Student: What surface of the target does this nanobody cover?

Tutor: A patch of loops and neighboring helix on a DUF7662 domain-containing protein from Geodermatophilaceae. All binding effects we discuss, like the structures, are predicted by computation rather than measured.

Student: The target sequence is MSKYDPLEQWLRDPRRGDEATLGFADVEELLGASLPASAGRHRAWWANDPTHVHARAWLHAGWVVDAVDQRSLRVRFRRAA

The starting nanobody is QVQLQESGGGLVQAGGSLRLSCAASGRTFSIDVMGWFRQAPGKEREFVAAIFLDVGVTNYADSVKGRFTISRDNAKNTVYLQMNSLKPEDTAVYYCAAVDSDSDTDDNTYWGQGTQVTVSS

This is the structural model for those sequences.
């Protein structure tokens, strides 16, 4: 069980299209917790690397991160299929 | 606890193919991701491919997408990496990795000893 499970469940909603753009604050609301400082400082935190617990949440749901804008504090997810 | 044994590495000419295997043994019941990383001399280890064992979802590094295919045989606790259209840039030691998802930390990854892949031009 991971603190990132709420993000996985949100992405698994079948009513969601093939792309989803969220503010970091939207992600924090889904999680009920703050993102770590690395999410704002390091683009690599958003890498699609399954050894990272947070990446496993979106990857297991069948999505990838395809863009991060740390200036506007937004992340874009896209269905991997 | 979890042991990973890679096989299938070797020397191949550019454009050729190799198939890597990684068999997991030991306490494997909580392993839900297996995959491959590689490390060339003087470079950092980089992600290559992974598969979620429960749902079969796969992920690939951009540099190998379309050329490499990861697959699984859950009955044997084994994953395979089919590597086609090999390039000299693919030369590296390839490491199998297995991730224990019972923890919400990054410390739950087991590594194999590696198998050398050398692609000659």

Numbering each chain sequentially, where do they meet?

Tutor: The target's D49, P50, T51 and H52 form a loop, met by the binder's V33, F37, F47, A50, V99 and D106. The target's V53, R56, L59 and H60 are helical, and the last three lie against the binder's F52 in CDR2.

Student: Taking that design as the current lead, what does V99->Q in CDR3 do?

Tutor: It is computed to be strongly unfavorable. V99 rests against the target's T51 and R56, whereas the mutant has no reliable docked arrangement. Glutamine is longer and polar, so it may fit poorly where a compact hydrophobic group sat.

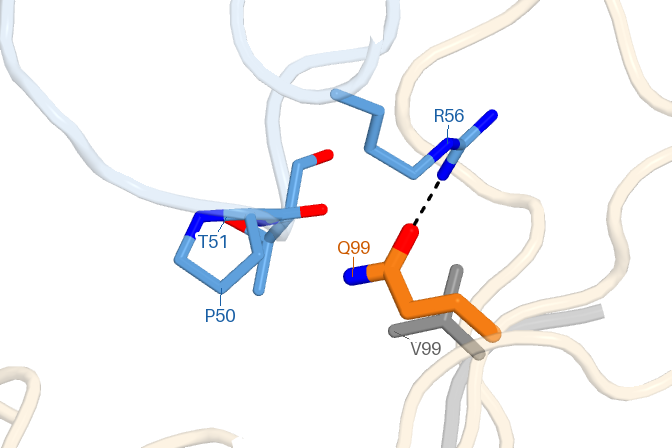
V99->Q beside target P50, T51 and R56, with the old side chain gray, the new one orange and target residues blue. Dashes in these pictures mark polar contacts in a single prediction; the text counts only contacts that most of the models share.

Student: What about F52->V + D54->N + T109->I?

Tutor: That mutant underperforms badly in silico, and its placement is uncertain. It removes the ring lying on the target's R56, L59 and H60, neutralizes the aspartate hydrogen-bonded to H60, and alters a CDR3 residue that grazes T51. Their effects can't be separated here.

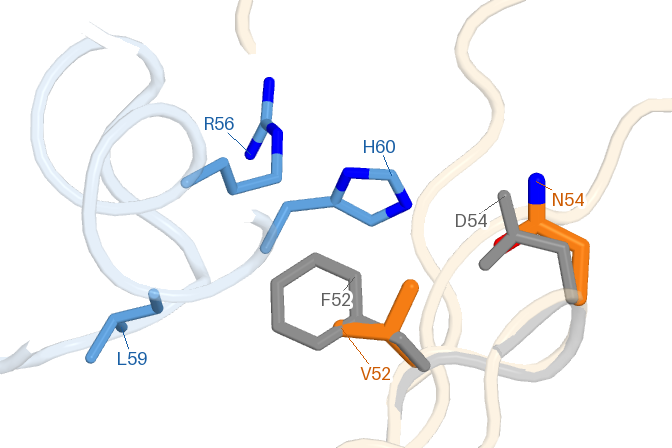
F52->V and D54->N overlaid on the lead's pose, with target R56, L59 and H60.

Student: And V57->W + D104->E + N108->W?

Tutor: It is far inferior by the score. All three original residues only skim the target: V57 at L59 and H60, D104 at the N-terminus and V53, and N108 at R56. No dependable complex emerges. Perhaps these margins lack room for larger side chains.

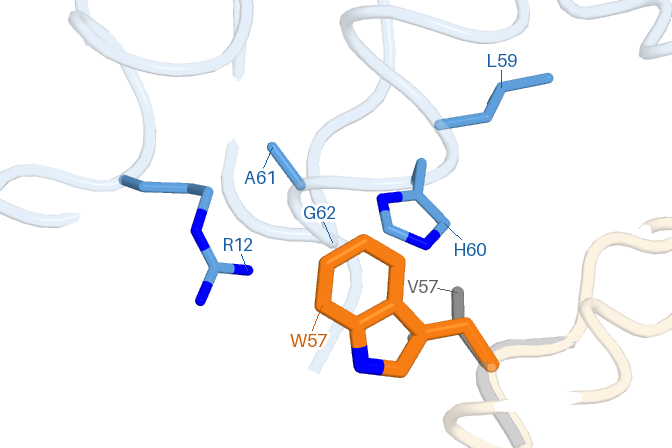
V57->W overlaid on the lead's pose, with target R12, L59, H60, A61 and G62.

Student: How does N59->Q + D106->N + T109->S fare?

Tutor: Much worse in silico, with no settled binding mode. The binder's N59 touches the target's L59, D106 meets H52 and hydrogen-bonds to the V53 backbone, and T109 brushes T51. Each change looks conservative, but together they alter reach, charge and shape, and none can be singled out.

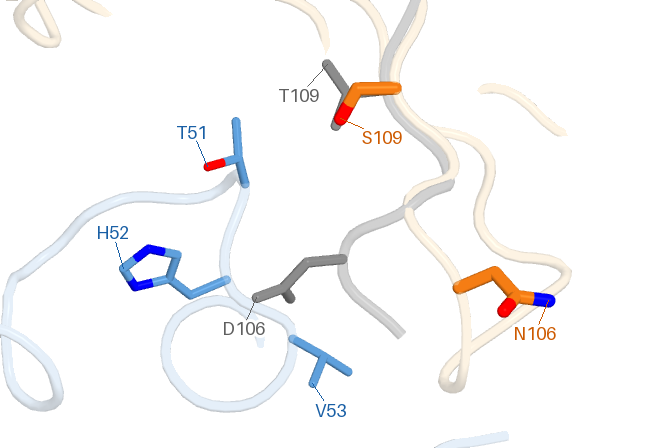
D106->N and T109->S overlaid on the lead's pose, with target T51, H52 and V53.

Student: What happens with V55->T + S101->G + D104->G?

Tutor: This mutant outperforms in silico and becomes the current lead. In CDR2, T55 leans on the target's H60 as valine did. In CDR3, position 101 has no persistent contact either way, and G104 drops the aspartate's faint ones. Elsewhere, the binder's T109 and W111 settle against T51, while D54 loses its packing with H60 but keeps the hydrogen bond. The glycines may let CDR3 sit better, though credit belongs to the whole set.

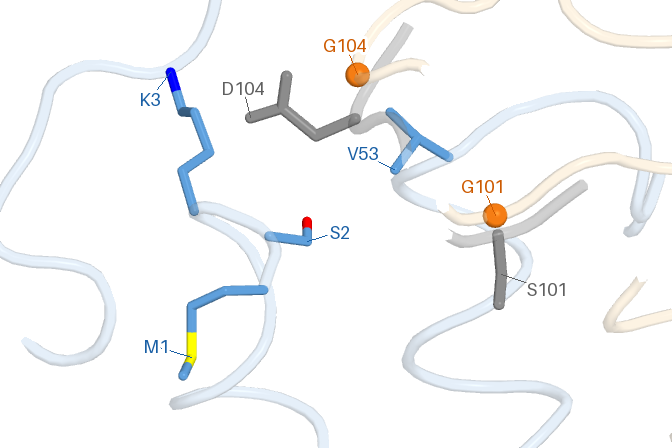
D104->G and S101->G, with target M1, S2, K3 and V53.

Student: On that lead, what of F52->L + V99->G + D106->F?

Tutor: The combination is computed to be highly unfavorable and cannot be docked with confidence. It replaces the ring against the target's helix, strips away the side chain at T51 and R56, and removes the carboxylate near the V53 backbone. Any of these could matter.

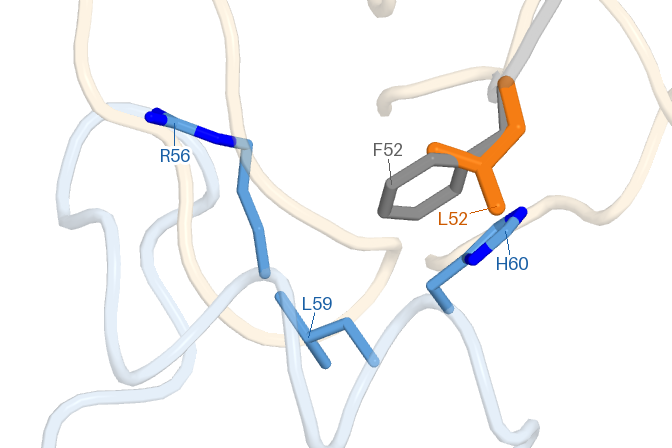
F52->L overlaid on the lead's pose, with target R56, L59 and H60.

Student: And N59->Y alone, in CDR2?

Tutor: It underperforms by a wide margin in silico. The asparagine's contact with the target's L59 gives way to an uncertain pose. Tyrosine's long side chain may be too much for this spot.

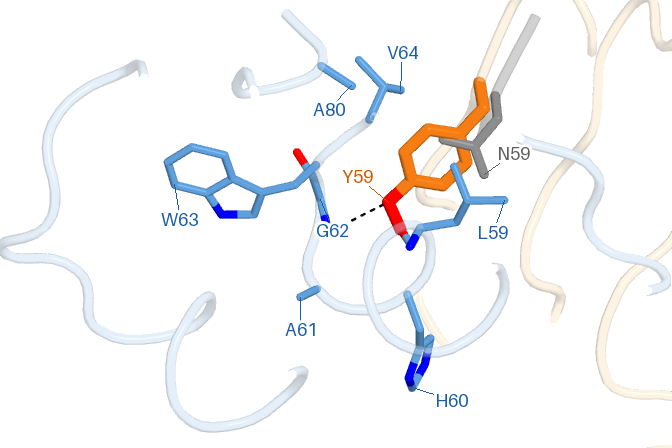
N59->Y among target L59, H60, A61, G62, W63, V64 and A80.

Student: How about F52->P + V57->T + V99->W?

Tutor: By the score it is greatly inferior, and no credible complex forms. Proline removes the binder's aromatic ring and constrains CDR2, threonine adds polarity near the target's L59, H60 and G62, and tryptophan brings bulk to T51 and R56. Individual blame isn't possible.

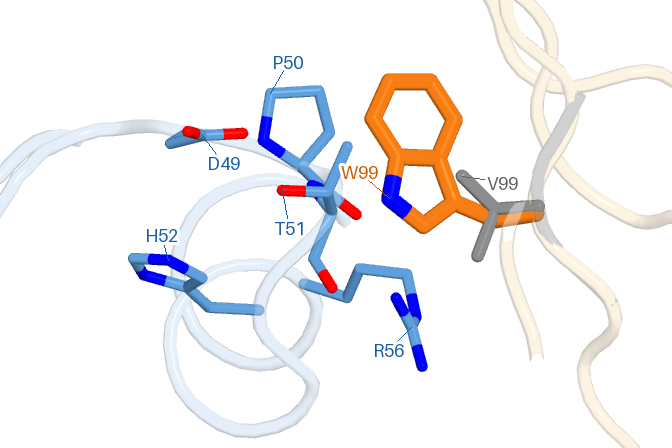
V99->W overlaid on the lead's pose, with target D49, P50, T51, H52 and R56.

Student: What does F52->Y do by itself?

Tutor: It is computed to be very unfavorable. Phenylalanine lies against the target's R56, L59 and H60, yet one added hydroxyl leaves the docking unresolved. I infer a snug site with little room, or no partner, for a polar tip.

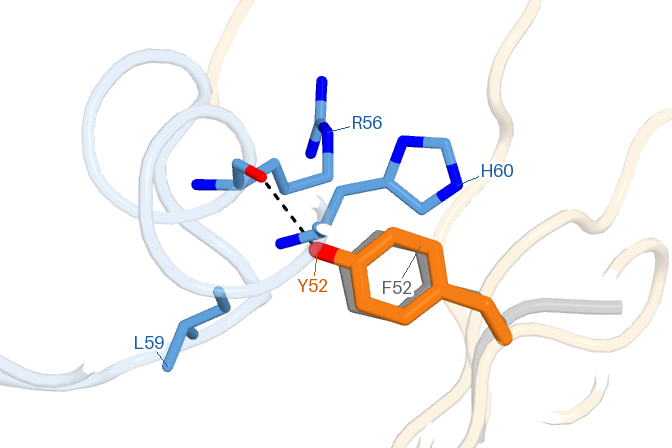
F52->Y beside target R56, L59 and H60.

Student: And F52->G?

Tutor: That underperforms severely in silico, without a trustworthy pose. Glycine offers no side chain to cover the target's L59 or the flanks of R56 and H60, and it may also loosen CDR2.

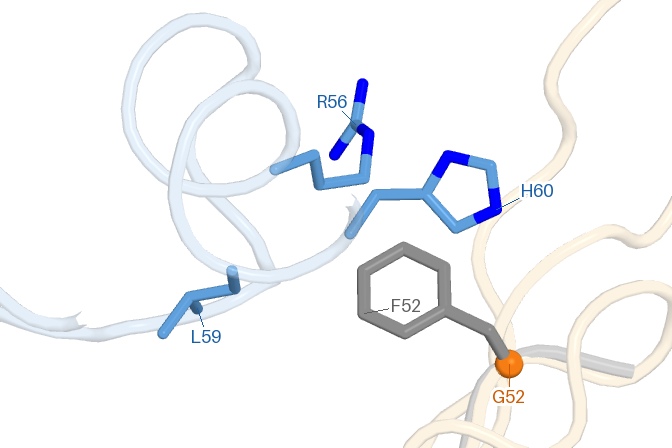
F52->G overlaid on the lead's pose, with target R56, L59 and H60.

Student: In CDR1, what about V33->T?

Tutor: It is inferior by the score. Threonine still touches the target's P50, and the binder's D54 even regains its packing with H60, so the contacts alone don't explain the drop. Plausibly, proline's nonpolar ring suits valine's methyl better than a hydroxyl.

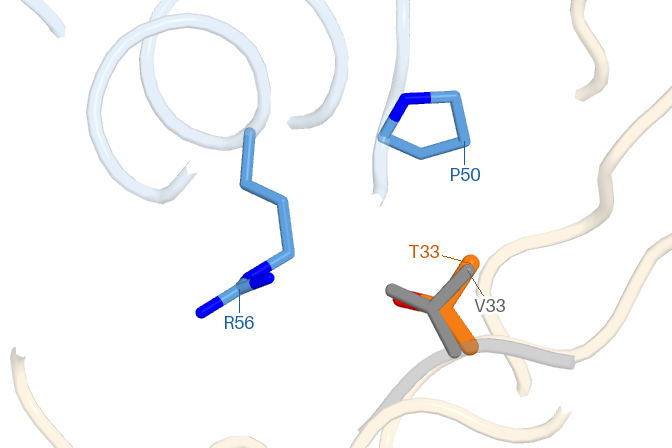
V33->T beside target P50 and R56.

Student: How does F52->H compare with the current lead?

Tutor: It is far inferior by the score, and its position on the target is unclear. Histidine retains a flat ring but is smaller and more polar. The patch formed by the target's R56, L59 and H60 seems to need hydrophobicity as well as that shape.

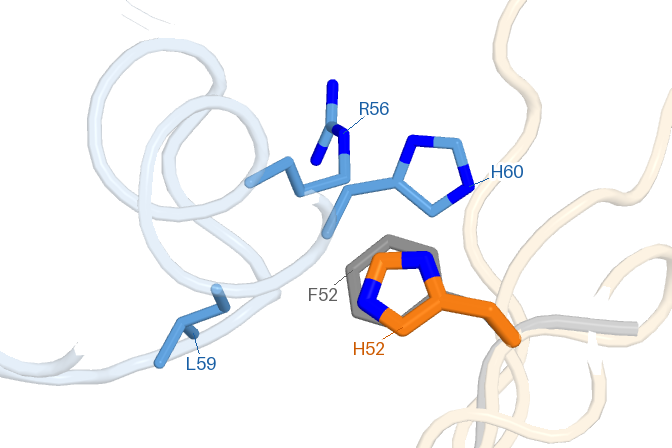
F52->H overlaid on the lead's pose, with target R56, L59 and H60.

Student: What about D54->N on its own?

Tutor: The change is computed to be strongly unfavorable. D54 hydrogen-bonds to the target's H60, while the mutant finds no convincing pose. Asparagine is similar in size but neutral, so the carboxylate may be the better partner for that histidine.

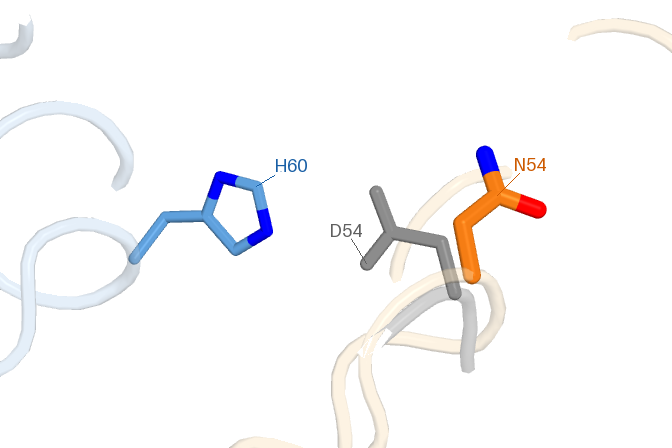
D54->N beside target H60.

Student: And D54->L?

Tutor: It underperforms in silico, though less than asparagine. Leucine makes no lasting target contact, and the binder's V33 slips off P50. The neighboring T55 picks up a hydrogen bond to H60, which may partly compensate. Both results suggest a preference for aspartate, but why asparagine fares worse remains unclear.

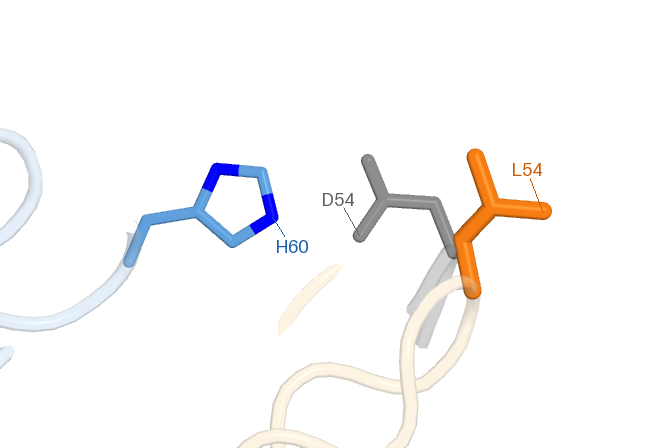
D54->L beside target H60.

Student: What comes of A50->Y + F52->L + N59->V?

Tutor: That mutant is computed to be very unfavorable, with no well-defined docking. These CDR2 changes enlarge the small alanine against the target's P50, remove the ring from the helix, and replace the amide beside L59. Crowding at P50 is possible, but isn't tested separately.

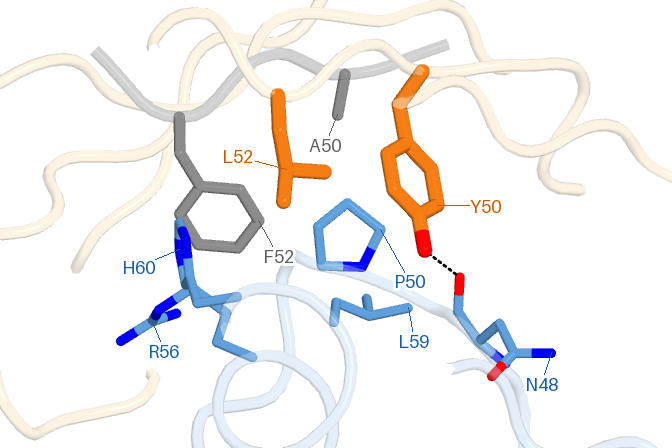
A50->Y and F52->L, with target N48, P50, R56, L59 and H60.

Student: What does D32->I in CDR1 do?

Tutor: It is superior by the score, so it joins the current lead. The aspartate has no regular contact, whereas isoleucine nestles against the target's R56. Arginine has a hydrocarbon stem as well as a charge, and a nonpolar neighbor may benefit from covering it.

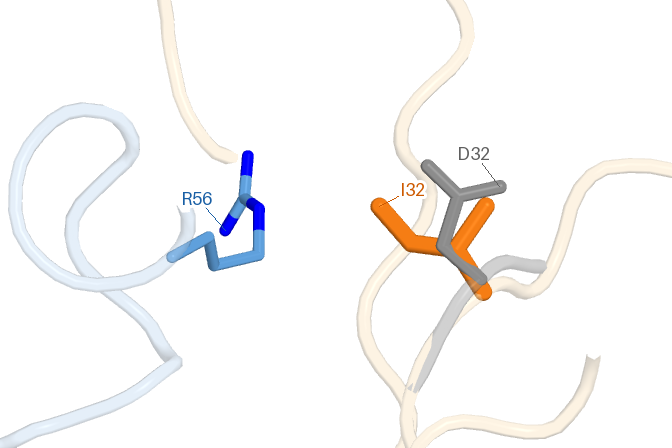
D32->I beside target R56.

Student: From there, how does F52->Y + D54->I + T109->N do?

Tutor: It underperforms heavily in silico and has no reliable placement. The changes affect the ring against the target's helix, the hydrogen bond to H60 and the contact with T51. F52->Y was already very unfavorable alone, so we learn little about the other two.

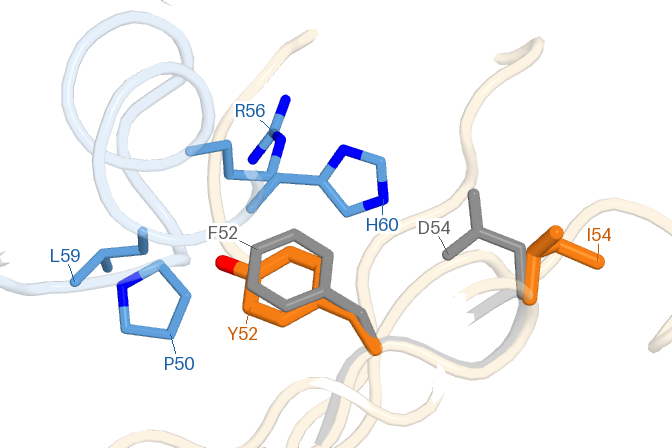
F52->Y and D54->I overlaid on the lead's pose, with target P50, R56, L59 and H60.

Student: And N59->H?

Tutor: This change is computed to be favorable and is carried into the current lead. Histidine keeps the contact with the target's L59, adds a hydrogen bond to that residue's backbone, and reaches G62. Given the tyrosine result, a compact polar ring seems to suit a spot where a longer one does not.

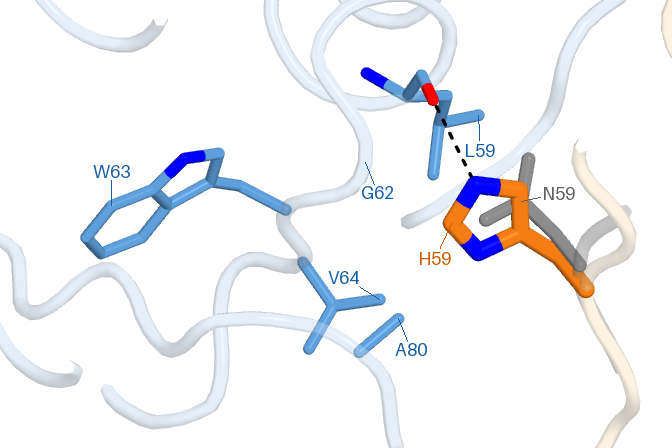
N59->H among target L59, G62, W63, V64 and A80.

Student: What about F52->D?

Tutor: It is much inferior by the score, with the pose left in doubt. Aspartate might in principle pair with the target's R56, but it cannot supply phenylalanine's broad nonpolar face against R56, L59 and H60.

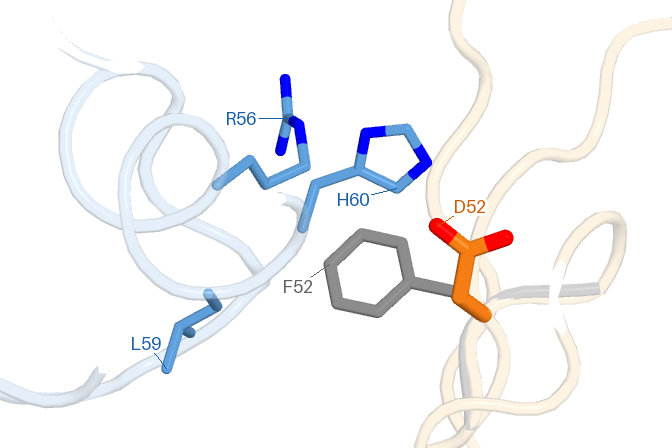
F52->D overlaid on the lead's pose, with target R56, L59 and H60.

Student: Which design comes out best overall?

Tutor: The one carrying D32->I + V55->T + S101->G + D104->G + N59->H. It far outperforms the start in silico, and its interface is confidently predicted. There the backbone of the binder's T105 also hydrogen-bonds to the target's R56, although I32 is no longer among the clear contacts.

Its sequence is QVQLQESGGGLVQAGGSLRLSCAASGRTFSIIVMGWFRQAPGKEREFVAAIFLDTGVTHYADSVKGRFTISRDNAKNTVYLQMNSLKPEDTAVYYCAAVDGDSGTDDNTYWGQGTQVTVSS

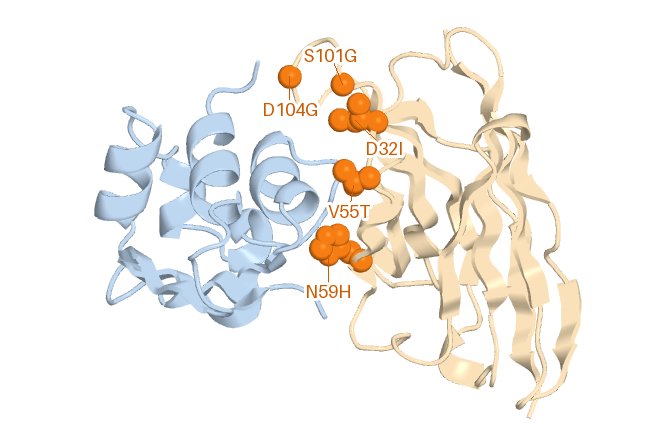
The whole final complex, with the target pale blue, the binder pale orange and side chains differing from the start as orange spheres.

Student: So what does this target want from a binder?

Tutor: Against the target's R56, L59 and H60, the predictions favor phenylalanine at binder position 52, since every replacement tried there fares far worse. They favor aspartate at 54 to hydrogen-bond with H60, histidine at 59 to reach the L59 backbone, and hydrophobic isoleucine over aspartate at 32.

Over the target's P50 and T51, they favor compact nonpolar valines at binder positions 33 and 99. The binder's F37, F47, A50, T109 and W111 complete that cover, and D106 meets the target's H52 and V53 backbone, though none of these is tested alone. Threonine at 55 and glycines at 101 and 104 are favored as a group.

The predictions argue against polar replacements at binder positions 33, 52 and 99, shrinking the side chain at 52, neutralizing 54, and putting tyrosine at 59.